# Minibinder side chains at a loop-rich face of RusA

The site on RusA, a crossover junction endodeoxyribonuclease from Enterobacterales, posed a problem of mixed chemistry. Its loops and helices placed amides, acids and an arginine around a small nonpolar patch, so a binder had to replace the water on polar groups while accommodating both signs of charge.

Target sequence: MKTYNLKLPWPPSNNTYWRHTKRSHYISEKGITYRQQISNIIQQQNLNISTQSRIKISITANPPDRRQRDLDNLPKAVFDSLTYANFWVDDGQIDDMRIRRGERVSGGYLDVQIWELET

Starting minibinder, 82 residues: DEAEFQRLSDLDSWPLEDAERFIELLAKRNGNYSPKEIEELKKMLRADYREGKKKAGGKPGYRDSRRAIRRILREVREKRNQ

The predicted pose of the binder on its target:
């Protein structure tokens, strides 16, 4: 069973990660920037491995300020960015997910633990 | 092949030709798919695109294609165990 530990930058809010028009939903410029940040992190650690394993993932969200934030607004940007970075094939591989609040820190960040589950 | 894999990964939408190349490269990266299995993957992908085209009237988005590819890879791998 392989385990990965990632420190990821705080993502744009869900409303700024995606752009919405009457006819479509697509990634915003801020979303593209975040995807690239995550891709760089993944490539620097040689984790663009496109694992096909089933996944367990735990996210500790360390927010940048004291604003009230719903935890369930964070995973979509993170999972999209990890997919785009080719860490895995698709976030449908996730069998077990946990997210919890961490400590407030300037700039914010996510502690992400990932386990490849044997299948 | 790494530069091509990365280029395809960066596309916002995938016409069938690009998706076929992507699933082929992905199968070669890991999973130990045989050439026969790779052809089966492509056949299943073509069928999935035809069905999606009928329903959507357009091209599938990046996320839809990724999910179809994951499902197809898993289905072929599971047949391997039978």
């Amino acid at each position: 069973m392989k385990t990965y530990n990632l420190k990821l930058p705080w993502p744009p809010s869900n409303n700024t990660y995606w752009r919405h028009t009457k006819r479509s939903h697509y990634i915003s410029e801020k979303g593209i920037t975040y995807r690239q940040q995550i891709s760089n992190i993944i490539q620097q650690q040689n984790l663009n491995i496109s694992t096909q394993s089933r996944i367990k993932i735990s996210i500790t969200a360390n927010p940048p300020d004291r604003r009230q934030r719903d935890l369930d607004n964070l995973p979509k940007a993170v999972f999209d960015s990890l997919t785009y970075a080719n860490f895995w094939v698709d976030d449908g591989q996730i069998d077990d997910m946990r997210i919890r609040r961490g400590e407030r820190v300037s700039g914010g960040y996510l502690d992400v633990q990932i386990w490849e589950l044997e299948t | 092949d790494e530069a091509e894999f990365q280029r395809l990964s960066d596309l916002d939408s995938w016409p069938l030709e690009d998706a076929e190349r992507f699933i082929e490269l992905l199968a070669k990266r890991n999973g130990n798919y045989s050439p026969k299995e790779i052809e089966e993957l492509k056949k299943m992908l073509r069928a999935d695109y035809r069905e999606g085209k009928k329903k959507a009237g357009g091209k599938p988005g990046y996320r839809d294609s990724r999910r179809a590819i994951r499902r197809i890879l898993r289905e072929v791998r599971e047949k391997r165990n039978q």

All structures and binding outcomes here were predicted by computer, and none was measured. Each variant was built on the template, meaning the best design up to that point.

## Helix 4 and the target's valine

The swap I69W replaced a helix 4 isoleucine that only grazed target V89. Judged against the template, it diminished predicted binding. The variant could not be placed reliably on the target, and the bulky indole may have been hard to fit at this position.

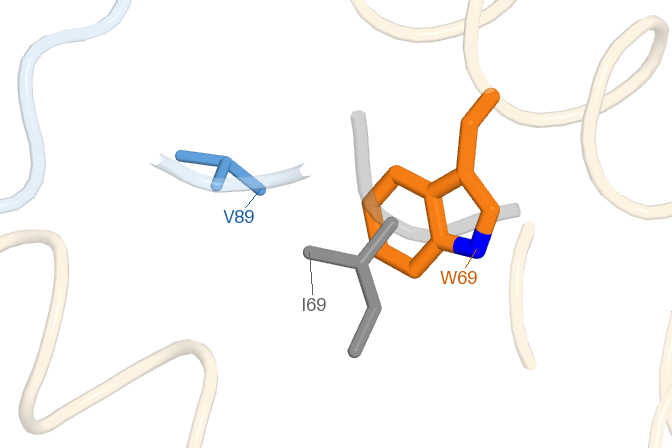
I69W beside target V89, with the old side chain gray, the new one orange and the target blue. Here and below, any dashes link polar atoms that lie close in one sampled model; the text counts only contacts that most of the models share.

L73P, a turn farther along, replaced a leucine that rested against target Q52. The direction of predicted binding was downward, and no dependable pose emerged. Proline lacks a backbone amide hydrogen, so it probably disturbed the helix as well as removing the leucine's packing.

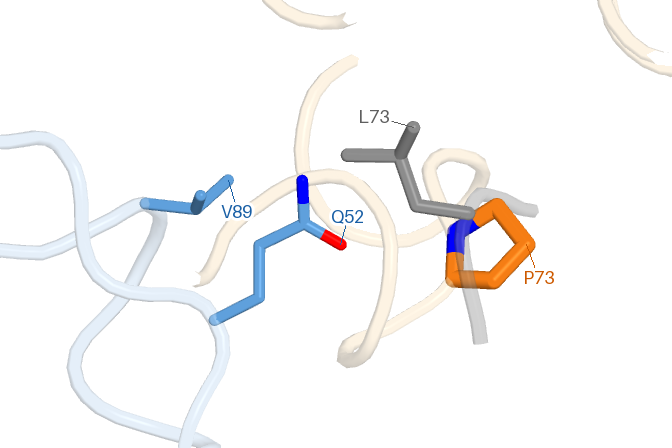
L73P with target Q52 and V89.

## Helix 1 and the middle of helix 4

D10Q changed a helix 1 aspartate that lay against target Y84. It registered as a predicted improvement, and this variant became the template. Q10 still packed there, while binder Y62 gained a hydrogen bond to the backbone of target Y84, and binder N30 traded packing on target Q52 for a hydrogen bond through its own backbone. A neutral amide was probably cheaper than a carboxylate to shield from water beside an aromatic ring.

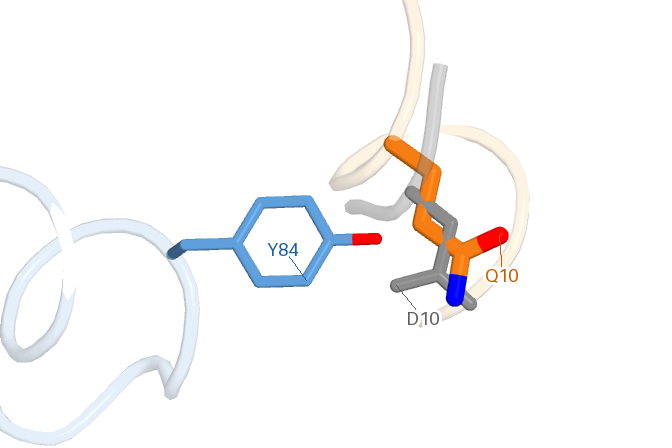
D10Q beside target Y84.

F5Q, I69M and R70S came together. In helix 1, F5 had packed against target N86, and in helix 4, I69 had grazed target V89. R70 had stretched across target V89, D90, G92 and Q93, near the like charge of target R54. The modelled hold loosened greatly, leaving no reliable pose. Lost packing on both helices was a plausible cause, though no swap could be singled out.

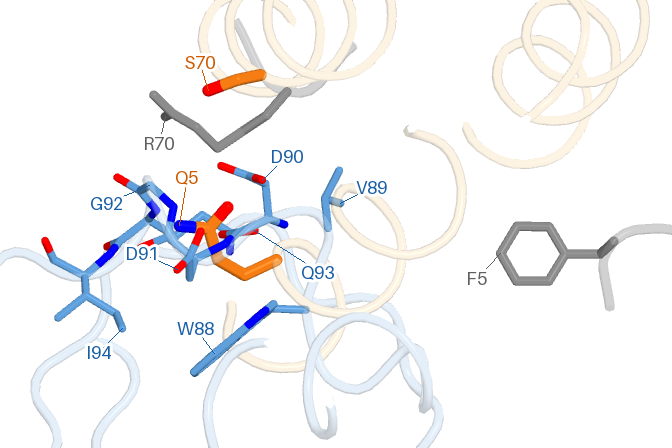
R70S and F5Q, with the target stretch from W88 to I94.

The next variant combined D12S, N30A and R70A. Loop residue D12 had no lasting target contact, helix 2 residue N30 had hydrogen-bonded to target I49, S50 and Q52, and R70 still lay near target R54. The binder was predicted to grip more tightly, and all three swaps entered the template.

A30 only brushed target Q52, and A70 packed against target V89. Binder L26 gained a backbone hydrogen bond to target Q52, binder Y33 packed against that glutamine, and binder R67 formed a salt bridge with target D90. Hydrogen bonds from binder R29 to target S50 and binder Y62 to target Y84 disappeared. Relief of charge repulsion may have helped, but R70A was not tested alone.

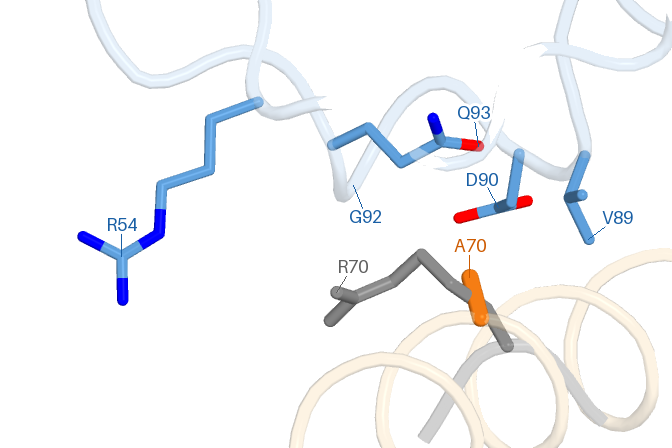
R70A among target R54, V89, D90, G92 and Q93.

## Contacts around the target's loops

Q10Y, Y33L and R66H altered three regions. Q10 had lain against target Y84, and loop residue Y33 had both packed and hydrogen-bonded with target Q52. In helix 4, R66 had touched target T83 and D90 and hydrogen-bonded to target N86 and the V89 backbone. The binder was expected to bind much less tightly, and its placement became uncertain. Leucine lacks tyrosine's hydroxyl and histidine lacks arginine's reach, and either loss could have mattered.

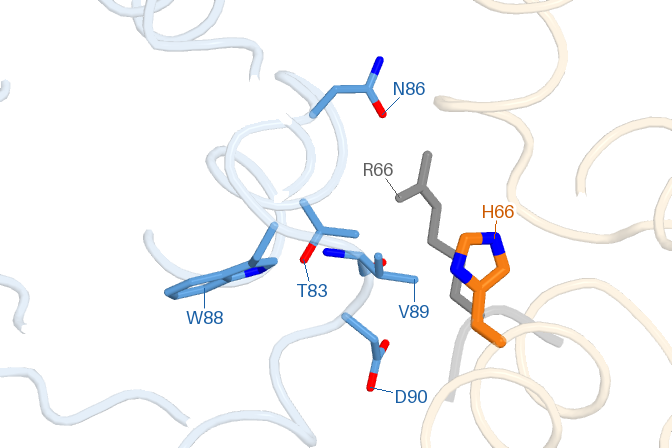
R66H with target T83, N86, V89 and D90.

Y62H, A70K and E78Y replaced a loop tyrosine that skimmed target T83 and Y84, the alanine on target V89, and a helix 4 glutamate salt-bridged to target R54. Compared with the template, they sharply diminished computed binding and gave no trustworthy pose. Adding a positive charge while removing an acid may have made helix 4 a poorer neighbor for target R54.

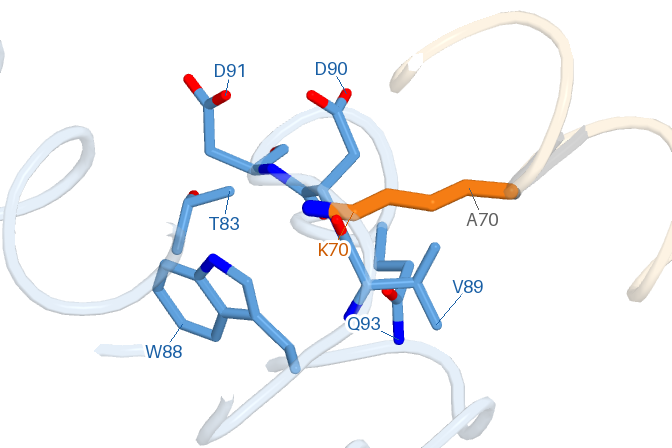
A70K with target residues including V89, D90, D91 and Q93.

F5L, A30D and L73Q changed the phenylalanine on target N86, the alanine brushing target Q52 and the leucine packed against that same glutamine. Predicted binding moved steeply downward, with no settled arrangement of the complex. Reduced nonpolar surface or a new carboxylate at the interface might have been responsible, but their effects could not be separated.

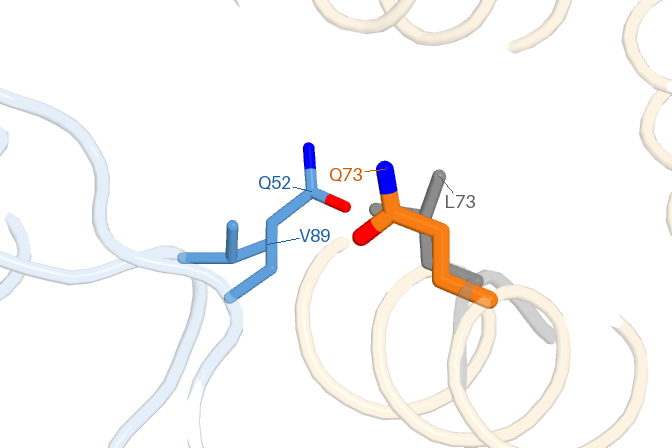
L73Q beside target Q52 and V89.

## Helix 4 and the segments before it

R67H replaced the helix 4 arginine that formed salt bridges with target D90 and D91. It registered as essentially no change in predicted binding, and the template kept arginine. H67 hydrogen-bonded to target D90. Among other shifts, binder R29 regained its bond to target S50 and binder R66 lost its bond to target N86. The salt bridges therefore appeared dispensable, at least with a polar contact remaining.

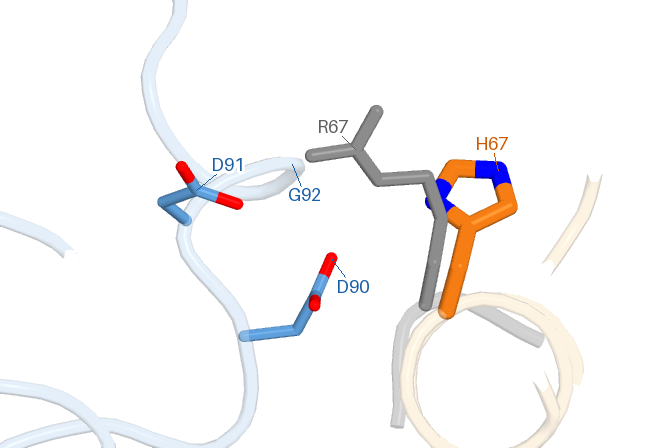
R67H with target D90, D91 and G92.

K55R in helix 3 and D64T in the following loop changed residues with no persistent target contact. The modelled hold tightened, and both swaps joined the template. Neither new side chain engaged the target steadily. Binder A70 shifted from target V89 to D90, and binder L73 picked up target V89, while binder Q10 lost its packing on target Y84 and binder R66 its bond to target N86. These shifts did not clearly explain the gain.

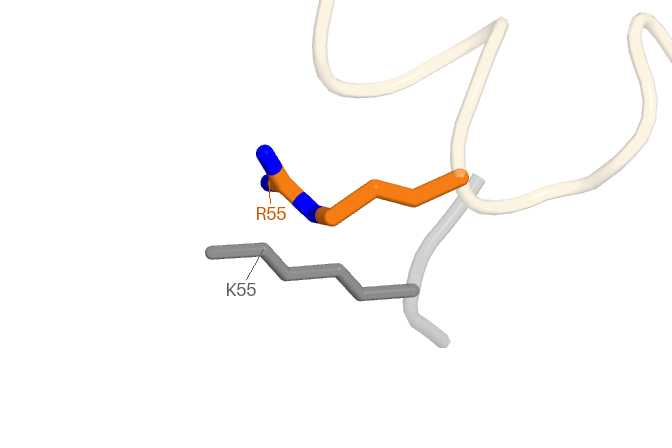
K55R, with no target residue near enough to be drawn.

R66K, A70L and L73F ran along one face of helix 4. R66 had packed against target T83, V89 and D90 and hydrogen-bonded to the V89 backbone. A70 had touched target D90, and L73 target Q52 and V89. The binder was predicted to grip far more loosely than the template.

K66 kept the backbone bond and formed a salt bridge with target D90, L70 reached target Q52, V89 and Q93, and F73 retained only target Q52. However, binder Y33 lost its contacts with target Q52, and binder R77 its packing there. The larger side chains at 70 and 73 may have crowded these partners away.

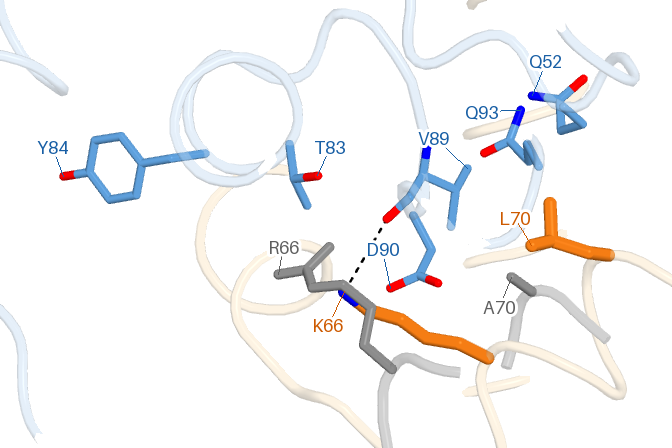
R66K and A70L with target Q52, T83, V89, D90 and Q93.

## Helix 2 and its adjoining loop

Y33S removed the ring and hydroxyl that had packed and hydrogen-bonded with target Q52. With this swap, the binder was expected to bind less tightly. S33 made no lasting target contact, which suggested that a hydroxyl was of little use here without the ring's reach and surface.

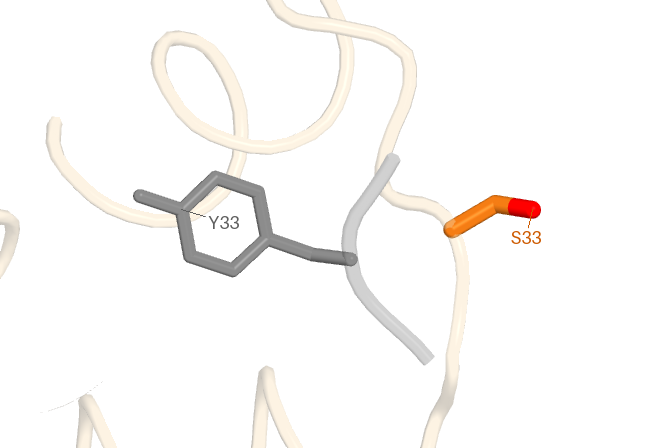
Y33S, with no target residue close enough to appear.

R29T and E78Y were paired. In helix 2, R29 had hydrogen-bonded to target S50 and the backbone of target N48, whereas E78 had no steady target partner in this template. Judged against it, the pair greatly diminished predicted binding. Neither new residue held a target contact, and binder F5, A70 and L73 lost their packing on target N86, D90 and V89, respectively. Threonine was probably too short to reach the target loop, although E78Y may also have contributed.

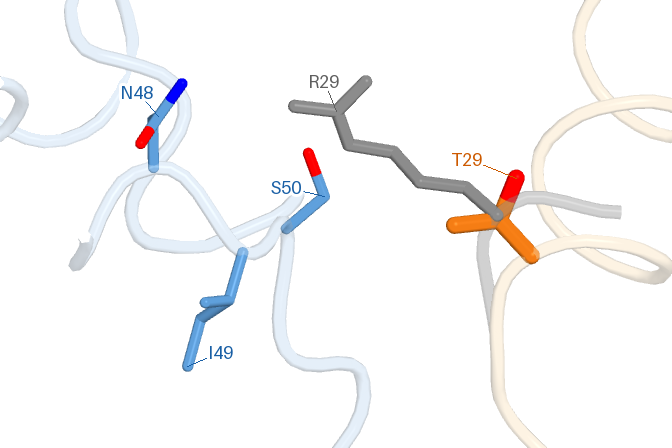
R29T beside target N48, I49 and S50.

## The end of helix 1 and the face of helix 4

Q10M, L11P and R74E replaced a glutamine hydrogen-bonded to the backbone of target Y84, a loop leucine grazing that tyrosine, and a helix 4 arginine skimming target R54 and G92. The direction of computed binding was downward. E74 formed a salt bridge with target R54, but M10 only brushed target Y84 and P11 had no stable contact. The lost hydrogen bond or proline's backbone constraint may have outweighed the new charge pair.

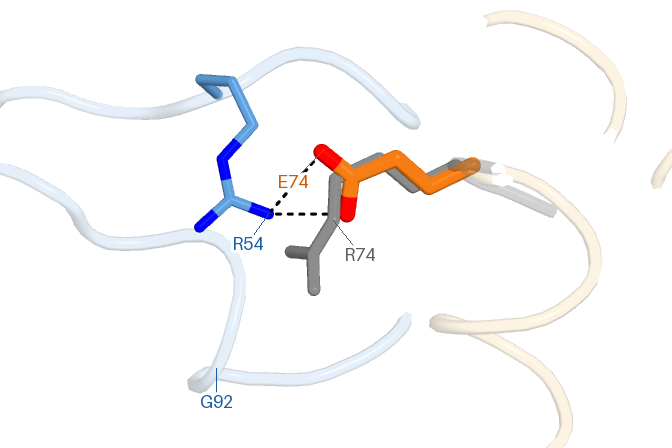
R74E with target R54 and G92.

R66Y alone replaced the arginine that lay across target T83, V89 and D90 and bonded to the V89 backbone. It registered as a large predicted regression from the template, without a credible pose. A rigid ring probably could not reproduce arginine's flexible packing and terminal hydrogen bonding.

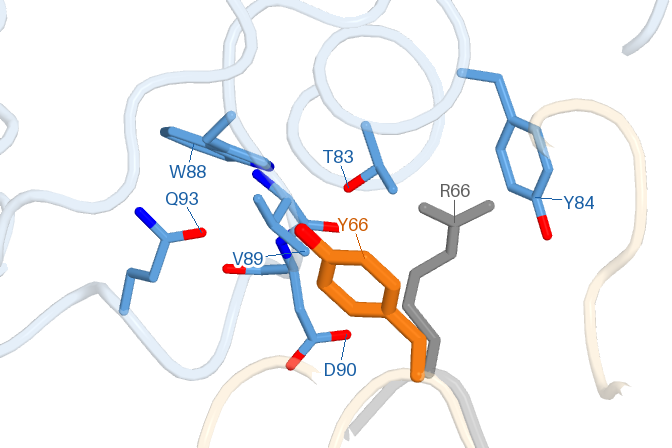
R66Y among target T83, Y84, V89 and D90.

L11A, R66L and A70Q changed the leucine grazing target Y84, that same arginine, and the alanine against target D90. The modelled hold loosened greatly, and the binder could not be positioned with confidence. Leucine's side chain could not donate the hydrogen bond that R66 had made, a plausible cause, though the other swaps were not ruled out.

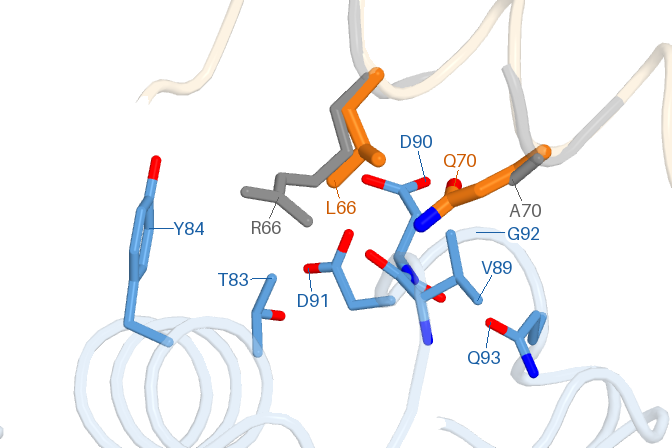
R66L and A70Q with target residues including T83, V89, D90 and Q93.

## The whole interface

The best design carried D10Q, D12S, N30A, K55R, D64T and R70A. It was predicted to bind far better than the start, with a confidently modelled interface.

Final sequence: DEAEFQRLSQLSSWPLEDAERFIELLAKRAGNYSPKEIEELKKMLRADYREGKKRAGGKPGYRTSRRAIARILREVREKRNQ

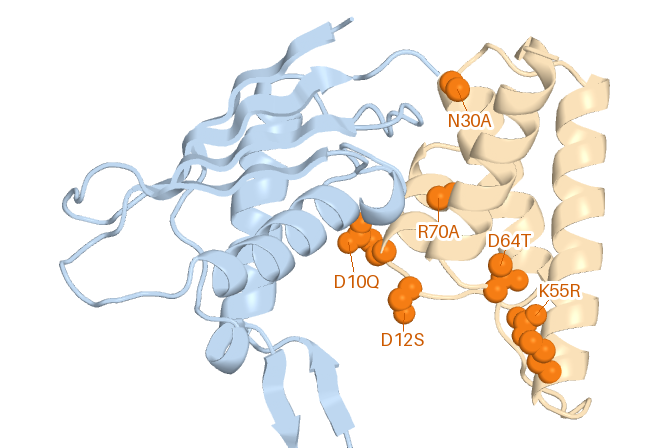
The final complex, with the target pale blue, the binder pale orange and side chains that differ from the start as orange spheres.

The predictions favored long hydrogen-bond donors aimed at the target's backbone: binder R66 at target V89, Q10 at target Y84 and, less certainly, R29 at target N48. They favored surrounding target Q52 with the binder's aromatic Y33 and aliphatic L73, joined by L26 and R77. Binder F5 and S9 met target N86, while binder position 67 accepted either arginine or histidine opposite target D90. Alanine appeared to suit binder position 70, although every swap there came with others.

The changes to avoid on the binder were replacing R66, shortening Y33, and placing tryptophan at 69 or proline at 73. A new salt bridge was not enough to improve predicted binding when established hydrogen bonds and packing were lost alongside it.